The target was a tetratricopeptide repeat protein from Nonomuraea.

Target sequence: MSEAIARSRVLVGESPEEYSGLLARCLSTGARLLLGRGRAMEALPLAEEAVALNRPRGGAPLVASLHRLAAVLEALHRYSEAAALVAEADQILPPE

Starting nanobody (VHH), numbered sequentially along the chain: QVQLVESGGGSVQAGGSLRLSCAASGSYASIQYMGWYRQAPGKQRELVAAIFMSGATRYADFVKGRFTISRDNAKNTVYLQMNSLKPEDTAVYYCKAVDFPDTFSDEIYIYWGQGTQVTVSS

Computed backbone of the complex, before any changes:
């Protein structure tokens, strides 16, 4: 996964509009794998960058990255921060 | 696809108790978050209580120790024990579940129940 992230960063440098979604997917996958191995501190910067990349995209990708970051923060016992991100996600995509 | 099945709503006198249940069934990978929200007429849907897969919980300030959320992870079922009910607790209560897929994706799945009415009389 680290190599895929590094290669995706090169592509984003060349064409941000085409490749920021790919980088966000790589970061999200990397964060999920690290979290599943109990390595939440290493997952944190990846999940944070995925949120930052998705803010211009908005919508479902942003909501998904907020929930993933909340799961990482919850694993780090940062419960208030995790809850705030879920609340932010609910504001972006409210129920019908 | 996940289906959320809610039960336990109804009418009760002020000071009474109700226990809500929400069971997640169907095809899911890992439900990381379950929660109860409520919506009174003319108001926005608001968080009541939430529980993460770890067992960590959060409560809205208005709960003030009156409600308790719990989760049976083996059954992917969440419960809300509601005690010392007040007329202002009258609302439709909705269950939410968030499922994280195992695939290479930045997607998650968010599911909402149909809601269950809670009515608290003076």
């Amino acid at each position: 996964m680290s190599e895929a992230i590094a290669r995706s960063r090169v592509l984003v440098g060349e064409s941000p509009e085409e490749y920021s979604g790919l980088l966000a997917r790589c970061l999200s996958t990397g964060a999920r794998l690290l979290l599943g191995r109990g390595r939440a501190m290493e997952a944190l910067p990846l999940a944070e960058e995925a949120v930052a990349l998705n803010r211009p995209r908005g919508g479902a990708p942003l909501v998904a990255s907020l929930h993933r970051l909340a799961a990482v923060l919850e694993a780090l016992h940062r419960y208030s921060e995790a809850a705030a991100l879920v609340a932010e996600a609910d504001q972006i995509l409210p129920p019908e | 696809q996940v289906q959320l099945v809610e039960s336990g709503g109804g009418s009760v006198q002020a000071g009474g108790s109700l226990r809500l249940s929400c069971a997640a069934s169907g095809s899911y990978a890992s439900i990381q978050y379950m929660g109860w929200y409520r919506q009174a007429p003319g108001k926005q849907r608001e968080l009541v209580a939430a529980i993460f897969m770890s067992g960590a919980t959060r409560y809205a300030d208005f709960v003030k120790g009156r409600f308790t959320i719990s989760r049976d992870n083996a059954k992917n079922t969440v419960y809300l024990q509601m005690n010392s009910l007040k007329p202002e607790d009258t609302a439709v209560y909705y269950c939410k579940a968030v499922d994280f897929p195992d695939t290479f994706s930045d997607e998650i799945y968010i599911y909402w129940g149909q809601g269950t009415q809670v009515t608290v009389s003076s």

All structures and binding outcomes here came from computational prediction, and none was measured.

## Mutant 1: A56G+R58W

Both changes lay in the nanobody's CDR2, where A56 rested against target E74 and Y79, and R58 against target A83. Applied to the starting binder, A56G+R58W was predicted to benefit binding, and it became the baseline.

G56 only grazed Y79, but W58 covered S80 as well as A83, and binder F52 gained contact with Y79 and A82. A broad indole ring plausibly suited these small helical residues better than a flexible, charged arginine, although neither change was tested alone.

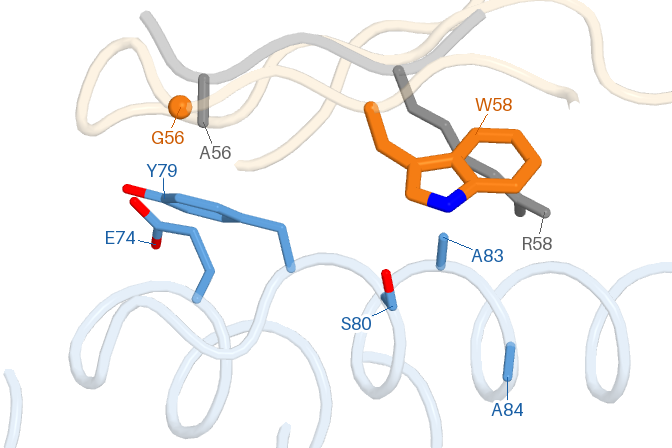
R58W and A56G near target E74, Y79, S80 and A83, with old side chains gray, new ones orange and target residues blue. Dashes in these pictures mark polar contacts in a single prediction; the text follows the consensus of the predictions, so the two can differ.

## Mutant 2: S105R

In CDR3, S105 made a backbone hydrogen bond to target R68. Following S105R, the modelled complex showed essentially unchanged binding, and the baseline stayed.

R105 merely brushed target R25. Binder E107 lost its backbone bond to R68, while binder D106 gained a hydrogen bond to target S28, so losses and gains may have balanced.

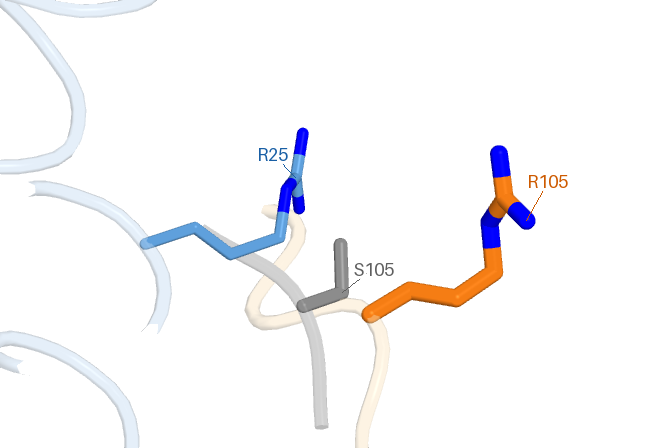
S105R beside target R25.

## Mutant 3: F52M+G56V

In CDR2, F52 lay against target E74, Y79 and A82, and G56 grazed Y79. Relative to the baseline, F52M+G56V lowered predicted affinity.

The binder shifted, placing M52 on target L35 and G36, and V56 on G36, R37 and G38. Framework Y37 of the binder lost its hydrogen bond to target D90. Losing the ring, crowding position 56, or both could have displaced it.

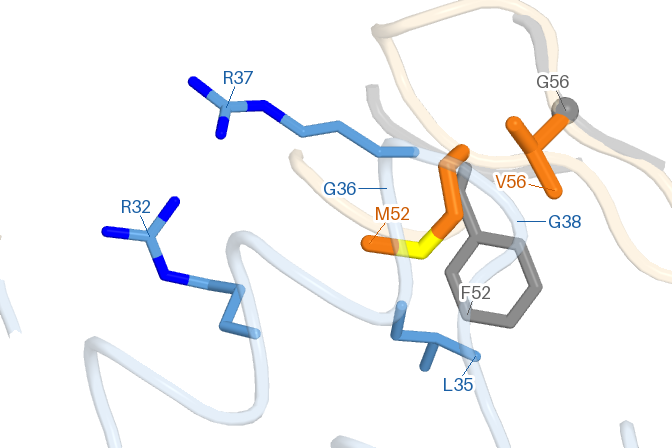
F52M and G56V near target L35, G36, R37 and G38, with the old binder laid onto the new pose.

## Mutant 4: G56L+F100L

G56 sat at the edge of target Y79, while F100 in CDR3 covered target H67, R68 and A71. As far as predicted binding went, G56L+F100L was severely detrimental.

No reliable binding arrangement emerged, leaving no new contacts to interpret. Leucine might have been too bulky at 56 or a poor substitute for the flat ring at 100; the pair could not separate these possibilities.

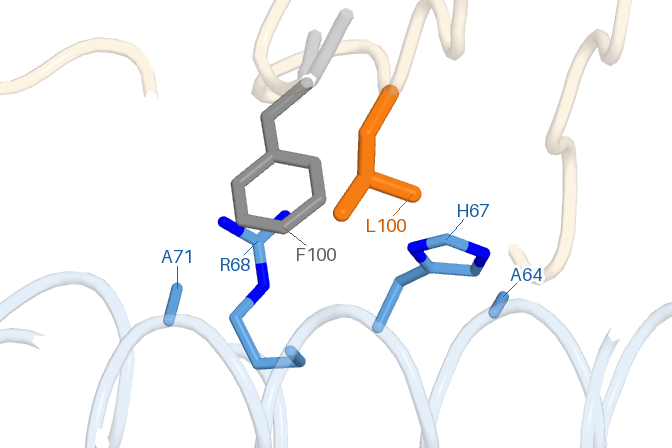
F100L with target A64, H67, R68 and A71.

## Mutant 5: F52Q+T103S

F52 contacted target E74, Y79 and A82, and T103 in CDR3 made a backbone hydrogen bond to target R32. The F52Q+T103S mutant probably bound worse, according to the prediction.

Q52 touched A71 and E74 but left Y79 and A82, and S103 kept no stable contact. Binder S54 also lost its hydrogen bonds to E74. A polar amide seemed a poor replacement for the ring, though T103S may have contributed.

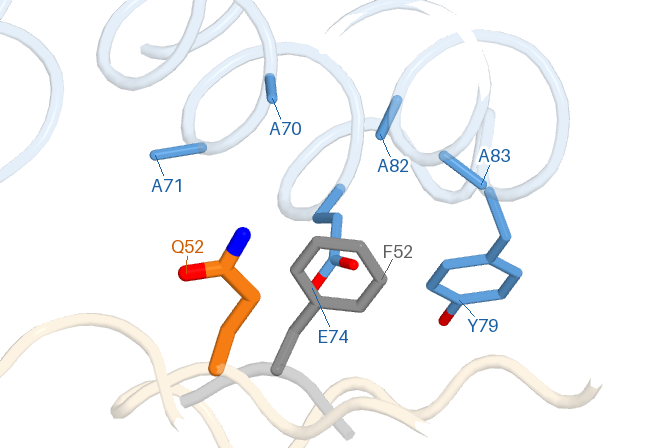
F52Q among target A71, E74, Y79 and A82.

## Mutant 6: F52G

This change removed the side chain that lay on target E74, Y79 and A82. Applied to the baseline, F52G was predicted to be detrimental to binding.

G52 scarcely reached E74, and binder W58 lost contact with target S80. New CDR3 contacts elsewhere did not compensate. As a single change, it suggested that F52 both filled this patch and helped seat W58.

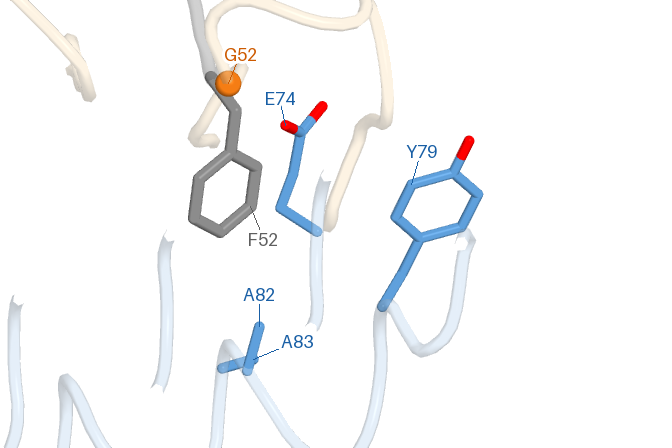
F52G with target E74, Y79, A82 and A83.

## Mutant 7: E107D

E107 in CDR3 hydrogen-bonded to target R68 through its backbone. Following E107D, the complex showed about the same predicted binding, and the change was not kept.

D107 made the same bond. Shortening the side chain while retaining its charge presumably mattered little because the main chain supplied the contact.

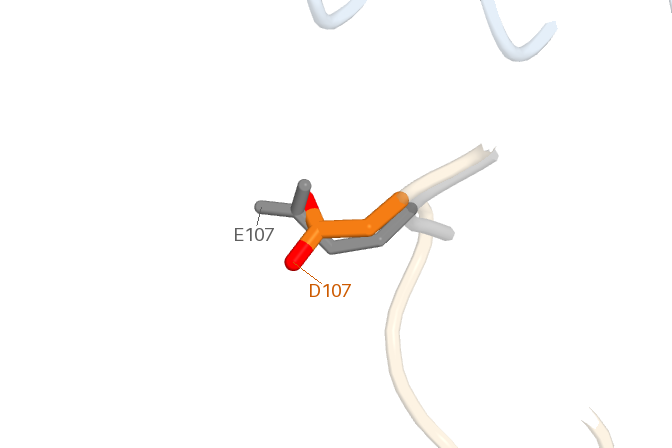
E107D, with no target residue close enough to be drawn.

## Mutant 8: V98R

V98 in CDR3 rested on target H67. Against the baseline, V98R reduced computed affinity.

R98 kept that contact, added a hydrogen bond to H67 and formed a salt bridge with target E74. However, binder S54 exchanged its bonds to E74 for one to Y79, and binder Q32 left target A71. Arginine seemingly competed for an acid already in use: a new salt bridge can cost more than it provides.

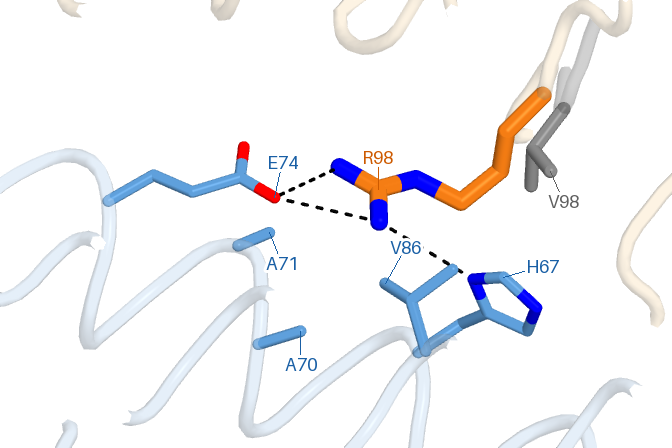
V98R near target H67, A71 and E74.

## Mutant 9: W58Y+I108V

W58 covered target S80 and A83, and I108 in CDR3 touched target V63, A64 and H67. For binding the target, W58Y+I108V was predicted to be detrimental.

Y58 preserved the tryptophan's contacts, whereas V108 retained only A64. Binder K96 lost its hydrogen bond to H67, and E107 its backbone bond to R68. This pointed toward the shorter valine loosening CDR3, without clearing the tyrosine of a role.

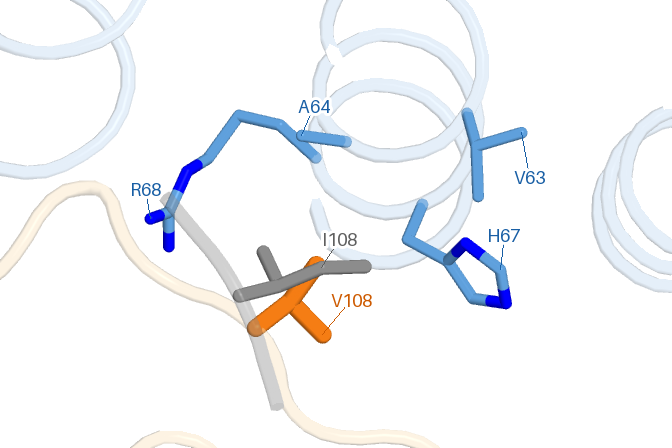
I108V with target V63, A64, H67 and R68.

## Mutant 10: D102N

D102 in CDR3 made only glancing contact with target R32. The D102N mutant was expected to bind about equally well, and the baseline remained.

N102 was just as peripheral. An acid near an arginine can look important, but neutralizing it suggested that this charge contributed little.

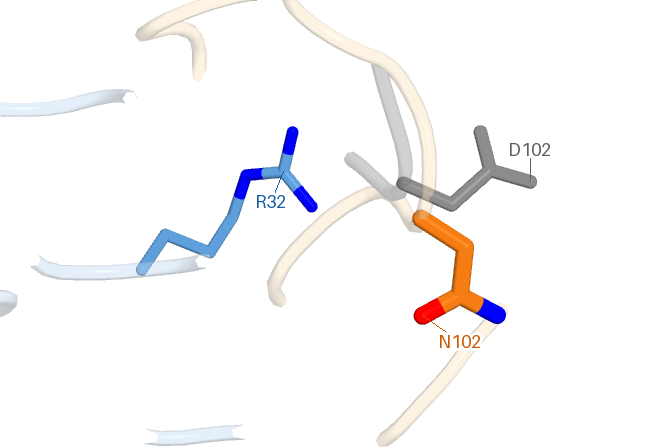
D102N beside target R32.

## Mutant 11: W58I+T103Y

W58 lay over target S80 and A83, and the backbone of T103 bonded to target R32. Applied to this binder, W58I+T103Y was predicted to impair binding.

I58 held only A83, Y103 lost the hydrogen bond, and binder F52 came away from target Y79 and A82. Hydrophobicity alone may not have sufficed at 58, though the disturbance at 103 offered another explanation.

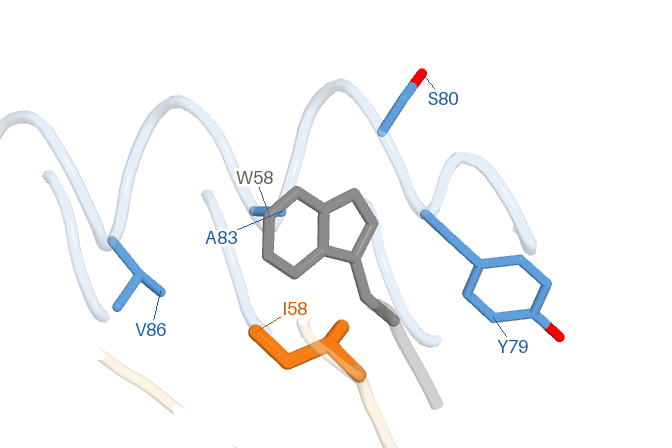
W58I near target Y79, S80, A83 and V86.

## Mutant 12: Y33L+W58N

Y33 in CDR1 leaned on target V86, and W58 on target S80 and A83. Following Y33L+W58N, the modelled complex showed weaker binding.

L33 still reached V86, but N58 gave up S80, and binder Q32 lost target A71. The small amide probably covered the helix less well, although leucine's share of the loss was unknown.

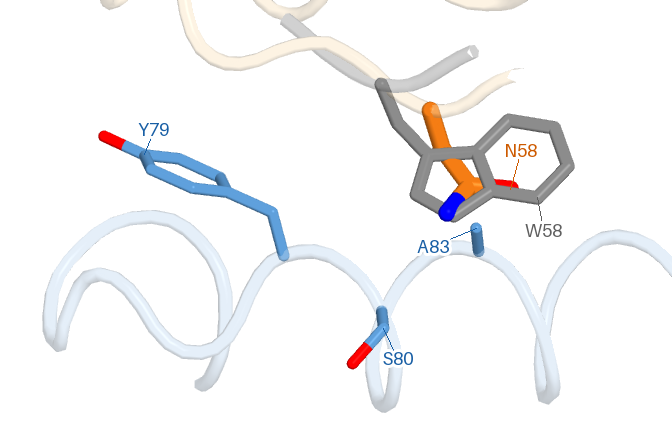
W58N with target Y79, S80 and A83.

## Mutant 13: W58N+S105L

Here W58, on target S80 and A83, was changed together with S105, whose backbone bonded to target R68. Compared with the baseline, W58N+S105L lowered predicted affinity.

N58 again kept only A83, binder F52 lost target Y79, and L105 just skimmed target R25. Since position 105 had tolerated arginine, losing tryptophan was the likelier cause, though leucine might have behaved differently.

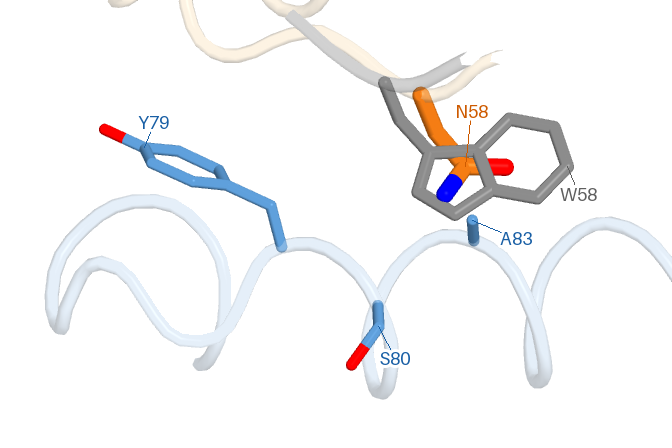
W58N beside target Y79, S80 and A83.

## Mutant 14: F52V

This change put a short, branched side chain in place of the ring on target E74, Y79 and A82. In terms of predicted binding, F52V was strongly detrimental.

V52 made only faint contact with E74, A83 and V86, and binder W58 lost target S80. As with glycine, the patch was apparently left unfilled. The contacts did not explain why valine fared worse than glycine.

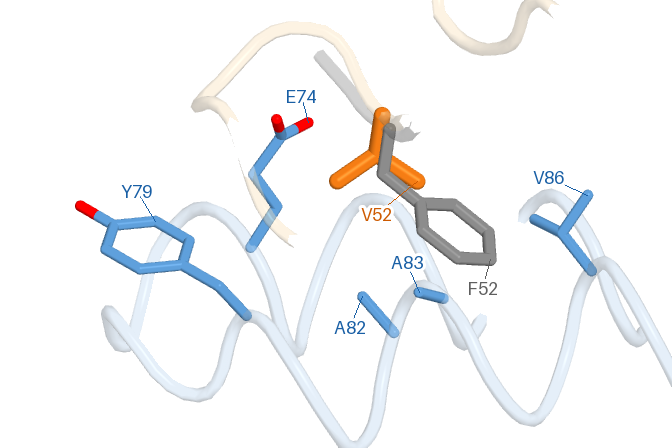
F52V near target E74, Y79, A82, A83 and V86, with the old binder laid onto the new pose.

## Mutant 15: D99Q

D99 in CDR3 had no persistent contact with the target. The D99Q mutant probably bound better, by the prediction, and it became the baseline.

Q99 made no lasting contact either, and binder S54 lost its backbone bond to target E74, so the contacts did not explain the gain. Removing the charge might have affected the loop's conformation.

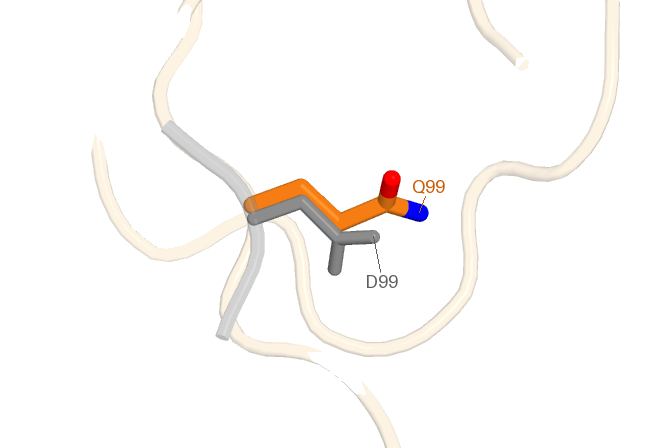
D99Q, with no target residue near enough to be shown.

## Mutant 16: S105R+I108V

In the new baseline, the S105 backbone bonded to target R68, and I108 rested on target A64 and H67. Applied to this binder, S105R+I108V was predicted to harm binding.

R105 found no stable partner. V108 kept A64 and H67, but the bonds from binder K96 to H67 and from E107 to R68 disappeared, as in mutant 9. Because S105R alone had been neutral, valine was the likelier cause, although that comparison predated D99Q.

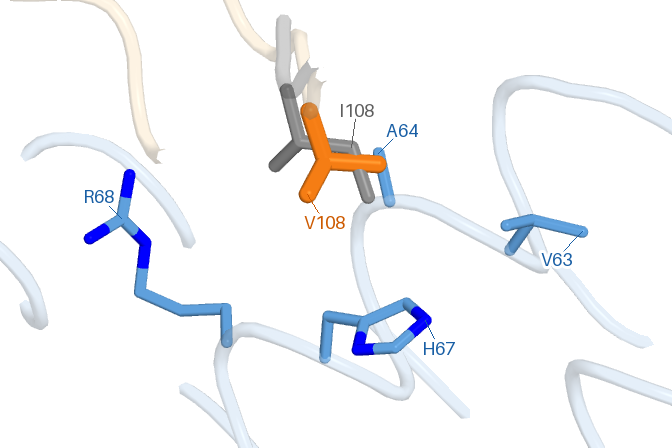
I108V near target V63, A64, H67 and R68.

## The final design and the target's preferences

The best design was mutant 15, carrying A56G+R58W+D99Q. It was predicted to bind far better than the starting nanobody, with moderate confidence in the modelled interface.

Final sequence: QVQLVESGGGSVQAGGSLRLSCAASGSYASIQYMGWYRQAPGKQRELVAAIFMSGGTWYADFVKGRFTISRDNAKNTVYLQMNSLKPEDTAVYYCKAVQFPDTFSDEIYIYWGQGTQVTVSS

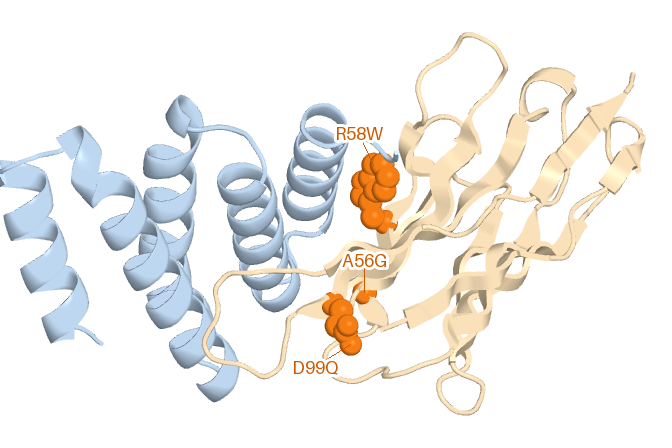
The whole final complex, with the target pale blue, the binder pale orange and side chains differing from the start as orange spheres.

The predictions favored broad aromatic side chains in CDR2: F52 on target E74, Y79 and A82, and W58 on target S80 and A83. The evidence was firmest for F52, which was changed alone. They also favored glycine at 56, although it was only ever varied alongside another change.

In CDR3, the predictions favored compact, nonpolar V98 and the longer I108 around target H67, and neutral glutamine over aspartate at 99. F100 covered H67, R68 and A71, but its contribution was never isolated. Positions 102, 105 and 107 tolerated the single changes tried. Binder Y37 and K96 held target D90 through a hydrogen bond and a salt bridge, while binder R45 and W112 rested on target P95; none was varied.

The changes to avoid, by these predictions, were giving up the ring at 52 and placing arginine at 98, and less certainly shrinking 58 or 108 or enlarging 56. Overall, they favored close packing on the target's helices over added salt bridges.